The surface that this antibody Fv covers on its target, an acylphosphatase, is made up of helical stretches, the loops beside them and a few strand residues. It mixes hydrophobic side chains, charged ones and exposed backbone.

Target sequence: MSSYLYFRVTGLVQGVLFRKSTLQQAHDLQLRGWVRNEPDGSVCGEAAGPTEHVQRLRDYLHIGPREARVDNVDVMFIKHHDISTSTLPIPFEIRS

Starting binder: VH: QITLKESGPTLVKPTQTLTLTCTVSGFSSPSDLDHWIRQPPGKALEWLGVILVKGFKLYNAAFMSRLTITKDNSKNQVVLTMNNMDPVDTATYYCARFRKGQRERQYWGQGTLVTVSS VL: DIQMTQSPSSLSASVGDRVTITCKASQDVYKLLAWYQQKPGKAPKLLIYDASKRHTGVPDRFSGSGYGTDFTFTISSLQPEDIATYFCQQDLPYPLTFGQGTKLEIK

All structures and outcomes here are computed predictions, and none has been checked by experiment. Binder residues carry the prefix VH or VL, while unprefixed residues belong to the target, and numbering is sequential along each chain. Each round is compared with the parent sequence, meaning the best design up to that point.

Problem: VH L52, in CDR-H2, only grazes H62 on a target helix. In the computational model, does VH L52->N tighten or loosen the complex?

Solution: It tightens the modelled complex greatly, and this variant becomes the parent sequence. The asparagine hydrogen-bonds to the backbone of H62. Nearby, VH L33 meets I63 as VH F56 leaves it, and VH K54 bonds to the backbone of D71, while contacts around R66 reshuffle. A small amide probably suits this spot because it can pair with exposed backbone, which a leucine side chain cannot do.

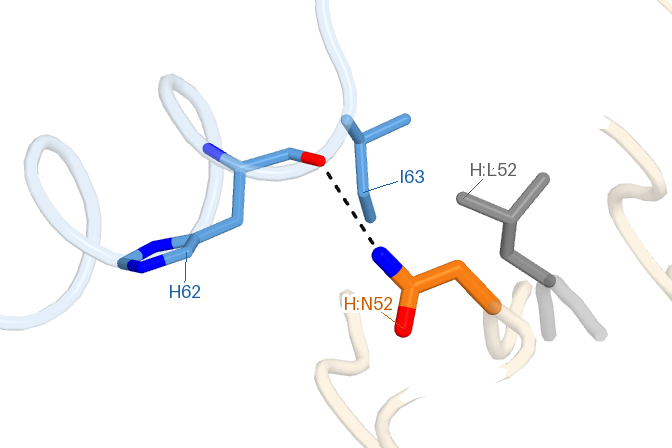
VH L52->N beside target H62 and I63, with the old side chain in gray, the new one in orange and target residues in blue. Throughout, dashed lines are the polar contacts of just the one model drawn; the text goes by what most predictions agree on, which may be fewer bonds.

Problem: VH F56, also in CDR-H2, rests its ring against H62. Would VH F56->R disrupt binding to the target?

Solution: Yes, predicted binding weakens, so the swap is dropped. The arginine lies against H62 and hydrogen-bonds to it, but VH N52 trades its backbone bond for contact with I63, and VH E104 no longer leans on R66. The new bond apparently does not repay the loss of the aromatic ring and the disturbance to VH N52.

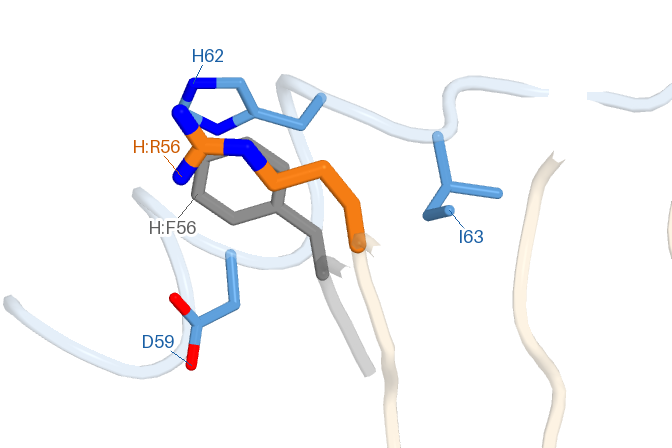
VH F56->R with target D59, H62 and I63.

Problem: In CDR-H3 of the parent sequence, VH G101 just brushes R66 and VH R103 has no lasting contact with the target. Does combining VH G101->R with VH R103->P help or hurt?

Solution: It helps predicted binding by a wide margin, and both swaps are carried forward. VH R101 forms a backbone-to-backbone hydrogen bond with R66, bonds to the backbone of E67 and lies along E67 and A68. VH P103 sits against R66. Salt bridges from VH E104 to R66 and from VL K31 to E67 disappear, while VH F56 regains I63 and VL L92 meets L17. Arginine offers reach, and proline may stiffen CDR-H3 in a shape that matches the target loop, but their contributions cannot be separated.

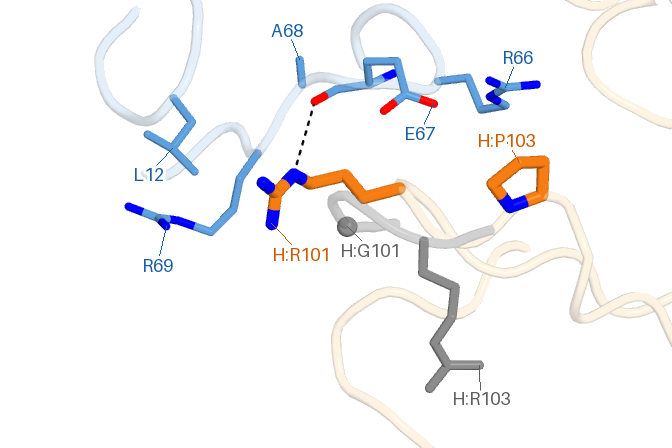
VH G101->R and VH R103->P with target L12, R66, E67, A68 and R69.

Problem: VL P93, in CDR-L3, touches Q24 on a target helix. Is binding tighter or looser after VL P93->Y?

Solution: Tighter, according to the prediction, and the swap joins the parent sequence. The tyrosine covers S21 as well as Q24. Elsewhere, VL L32 comes against R66 and VL Y30 loses touch with K20. The likely benefit is that a broad ring covers more of the helix face than proline does.

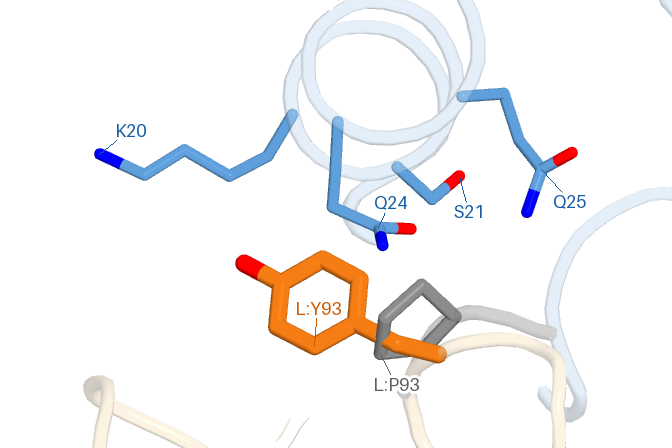
VL P93->Y with target K20, S21, Q24 and Q25.

Problem: VL D91, in CDR-L3, lies against R66 and forms a salt bridge with it. With VL D91->G, does the binder hold onto the target any differently?

Solution: Not really; the predicted hold is about the same, and the parent sequence stays. Glycine gives up the salt bridge and hardly reaches R66. VL D50 also pairs with that arginine in the parent sequence, which may explain why this charge can be spared.

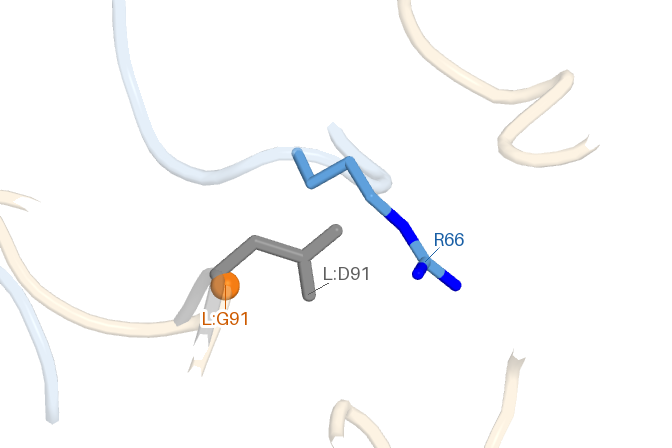
VL D91->G with target R66.

Problem: VH L58, in CDR-H2, nestles against Y60 and I63, while VL Y30, in CDR-L1, touches L17. Assuming a variant with VH L58->G and VL Y30->F were built, would it beat the parent sequence at binding?

Solution: Probably not; it is predicted to fall short, and neither swap is kept. The glycine loses Y60 and only skims I63. VH N52 and VH F56 also slip off I63, and VH K100 no longer rests on R66. VL F30 keeps L17 and adds K20. Hollowing out the hydrophobic cluster around I63 seems the likelier cause, although this round does not isolate either swap.

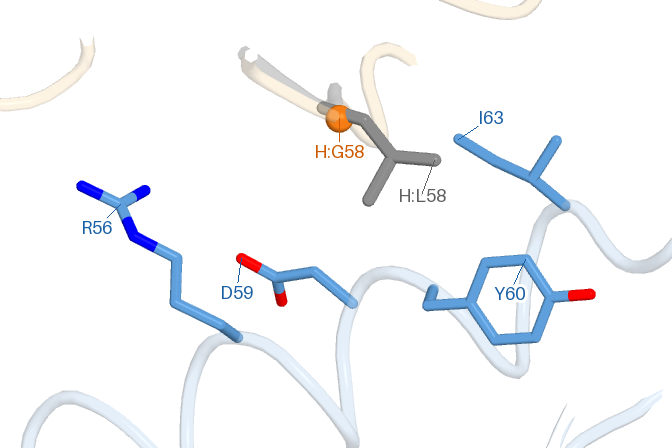
VH L58->G with target R56, D59, Y60 and I63.

Problem: VL Y30 leans on L17, in a target loop. In the computational model, does VL Y30->D tighten or loosen the complex?

Solution: Neither; the modelled complex is about as tight as before, so the tyrosine stays. Aspartate still touches L17, and VL D28 gains a salt bridge with K20. Either the ring contributes little here or the new charge pair makes up for it.

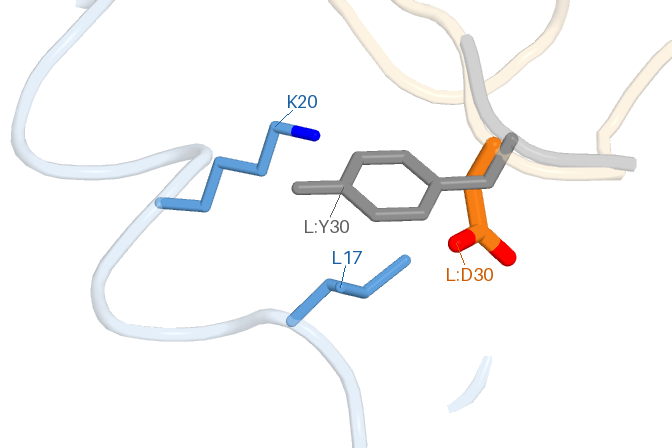
VL Y30->D with target L17 and K20.

Problem: VH F56 now lies across both H62 and I63. Would VH F56->Y disrupt binding to the target?

Solution: No, predicted binding looks undisturbed, and the parent sequence is retained. Tyrosine keeps those contacts and adds a hydrogen bond to H62, while VL Y30 bonds to K20. Neither arginine nor tyrosine improves the design by bonding to H62, which suggests that the aromatic ring is the useful feature at this position.

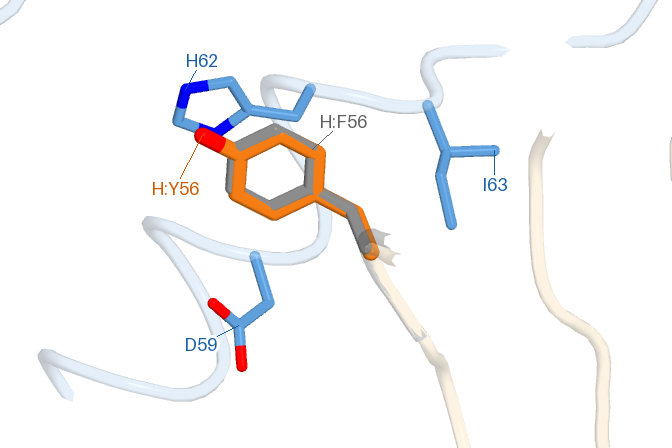
VH F56->Y with target D59, H62 and I63.

Problem: VH P103 and the CDR-L1 residue VL L32 both sit against R66. Does pairing VH P103->Y with VL L32->Y help or hurt?

Solution: Neither, in the prediction, and the pair is set aside. Both tyrosines maintain contact with R66, and VL Y32 also reaches L17 and E67, hydrogen-bonding to the latter. There seems to be room for larger side chains around R66, but the contacts do not explain why the extra coverage brings no gain.

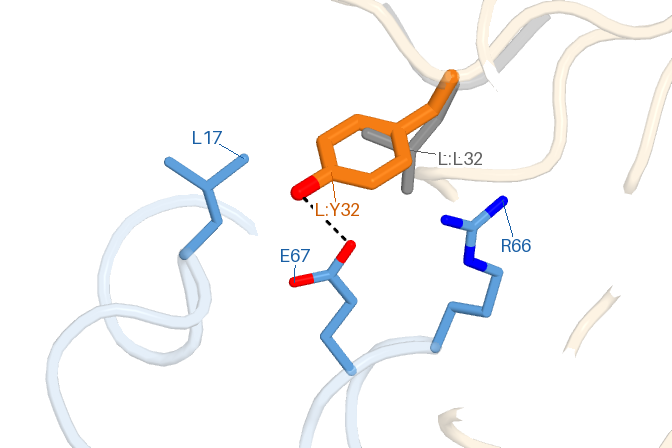
VL L32->Y with target L17, R66 and E67.

Problem: VL L32 offers R66 a purely nonpolar surface. Is binding tighter or looser after VL L32->E?

Solution: Neither, really; computed binding is about level, so the leucine remains. Glutamate stays against R66 and forms a salt bridge with it, and VL Y30 touches and hydrogen-bonds to K20. However, the new carboxylate also lies close to the negatively charged E67, so attraction and repulsion may cancel.

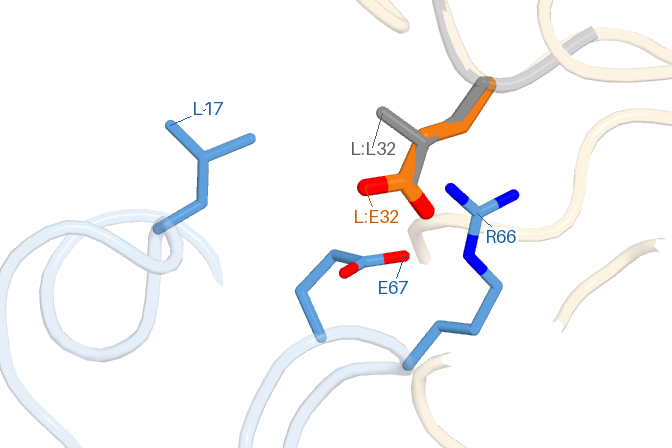
VL L32->E with target L17, R66 and E67.

Problem: VL D91 makes its contact and salt bridge with R66 through a short side chain. If we swap in VL D91->E, does the binder hold on any differently?

Solution: Not really; the expected hold is much as before, and the parent sequence is unchanged. The longer glutamate reproduces both the contact and the salt bridge. Since aspartate, glutamate and glycine all fare alike, this position probably adds little net strength.

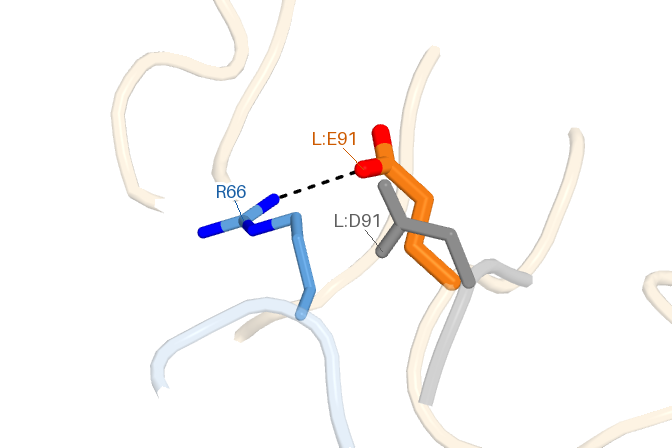
VL D91->E with target R66.

Problem: VL L32 flanks R66 with its branched side chain. Assuming the VL L32->Q variant were built, would it outdo the parent sequence at binding?

Solution: Probably not; the two are predicted to be even, and the swap is not adopted. Glutamine also flanks R66, and VL Y30 again touches and bonds to K20. Nonpolar, acidic and neutral polar side chains all keep the R66 contact, so the exact chemistry here appears to matter little.

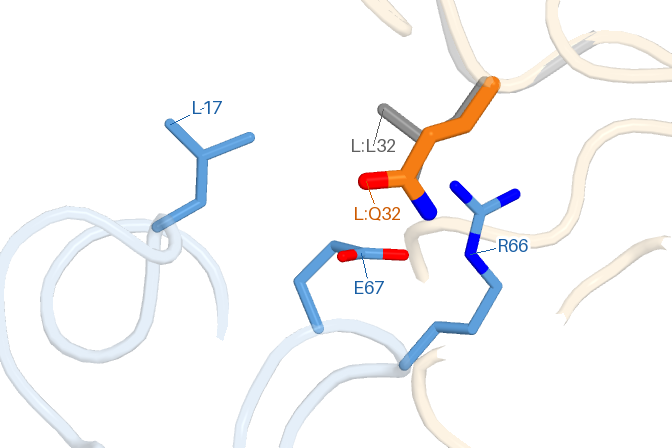
VL L32->Q with target L17, R66 and E67.

Problem: VH K100, in CDR-H3, hydrogen-bonds to the backbone of I63, G64, P65 and A68, and both it and VH P103 press against R66. In the computational model, do VH K100->G and VH P103->A together tighten or loosen the complex?

Solution: They loosen the modelled complex severely, and both are discarded. The lysine's hydrogen bonds vanish, and neither small replacement does more than graze R66. VL L32 also loses R66, and VL D50 ends up near the like charge of E67. A new bond from VL Q27 to Q24 does not compensate. A lysine's positive tip is well suited to the carbonyls exposed where a helix ends, so losing that anchor is a plausible main cause, though the missing proline may contribute too.

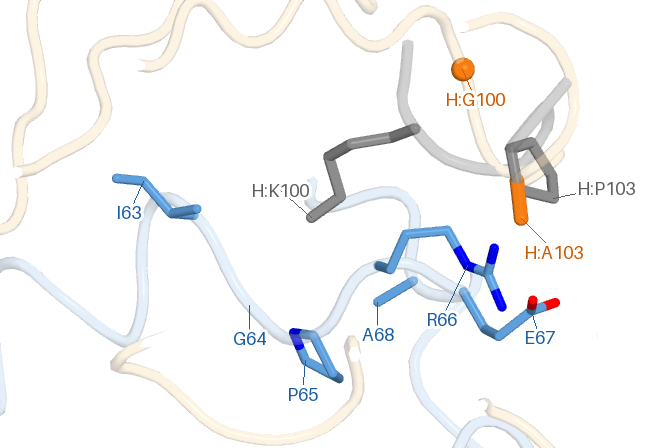
VH K100->G and VH P103->A with the target stretch from I63 to A68.

Problem: VL Y30 meets L17 with a bulky aromatic side chain. Would VL Y30->S disrupt binding to the target?

Solution: No, binding looks undisturbed in the prediction, and the parent sequence stands. Serine scarcely reaches L17, while VL D28 gains a salt bridge with K20, as it does with aspartate at this position. The ring's contact with L17 appears to be easily replaced.

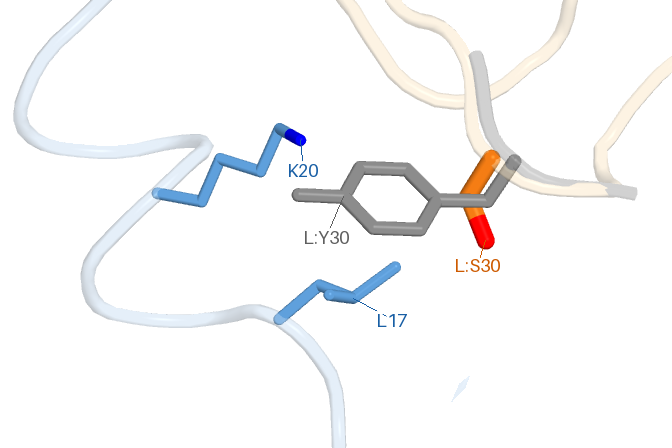
VL Y30->S with target L17 and K20.

Problem: VL L92, in CDR-L3, makes a hydrophobic contact with L17. Does VL L92->I help or hurt?

Solution: Neither; predicted binding is about the same, and the leucine is kept. Isoleucine preserves the L17 contact, and VL Y30 picks up contact and a hydrogen bond with K20. The two isomers presumably offer L17 a similar nonpolar surface.

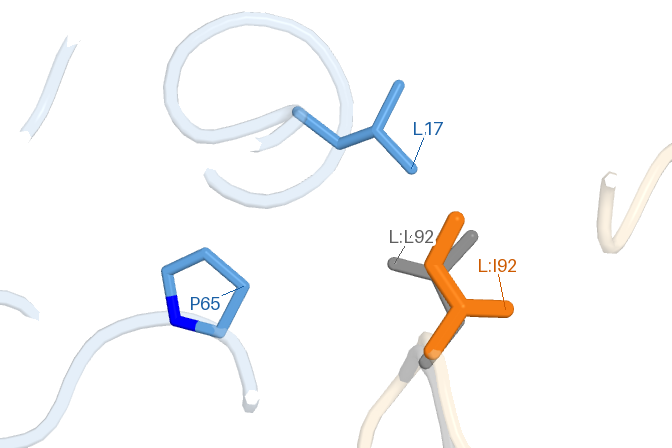
VL L92->I with target L17 and P65.

The best design of the series carries VH L52->N, VH G101->R, VH R103->P and VL P93->Y. It is predicted to bind far better than the starting binder, and its interface is modelled with confidence.

Best design: VH: QITLKESGPTLVKPTQTLTLTCTVSGFSSPSDLDHWIRQPPGKALEWLGVINVKGFKLYNAAFMSRLTITKDNSKNQVVLTMNNMDPVDTATYYCARFRKRQPERQYWGQGTLVTVSS VL: DIQMTQSPSSLSASVGDRVTITCKASQDVYKLLAWYQQKPGKAPKLLIYDASKRHTGVPDRFSGSGYGTDFTFTISSLQPEDIATYFCQQDLYYPLTFGQGTKLEIK

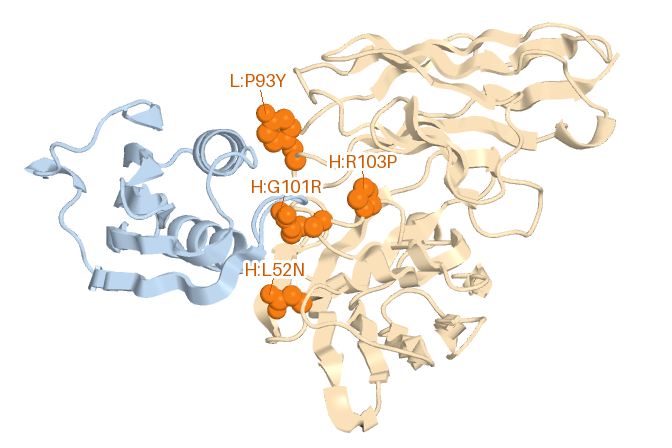
The whole final complex, with the target in pale blue, the binder in pale orange and the side chains that differ from the start as orange spheres.

What, then, does this target want from a binder? The predictions favor hydrogen bonds to its exposed backbone from H62 through A68. That means a small amide at VH 52 and a CDR-H3 that combines lysine at VH 100, arginine at VH 101 and a residue such as proline at VH 103 to lie against R66. The evidence for these CDR-H3 positions comes from paired swaps, so they are best treated as a set.

The predictions also favor covering the helices, with an aromatic ring at VH 56 over H62 and I63, tyrosine at VL 93 over S21 and Q24, and probably a hydrophobic side chain at VH 58 against Y60 and I63. VH L33 and VL Y94 complete the cluster around I63, though neither is varied here.

VL 30, VL 32 and VL 91 accept quite different side chains, and VL 92 takes either leucine or isoleucine. Adding or removing a salt bridge to R66 at VL 32 or VL 91 makes little predicted difference. The changes to avoid are arginine in place of the ring at VH 56 and, judging from the paired swaps, cutting VH L58 or the VH K100 and VH P103 pair down to tiny residues.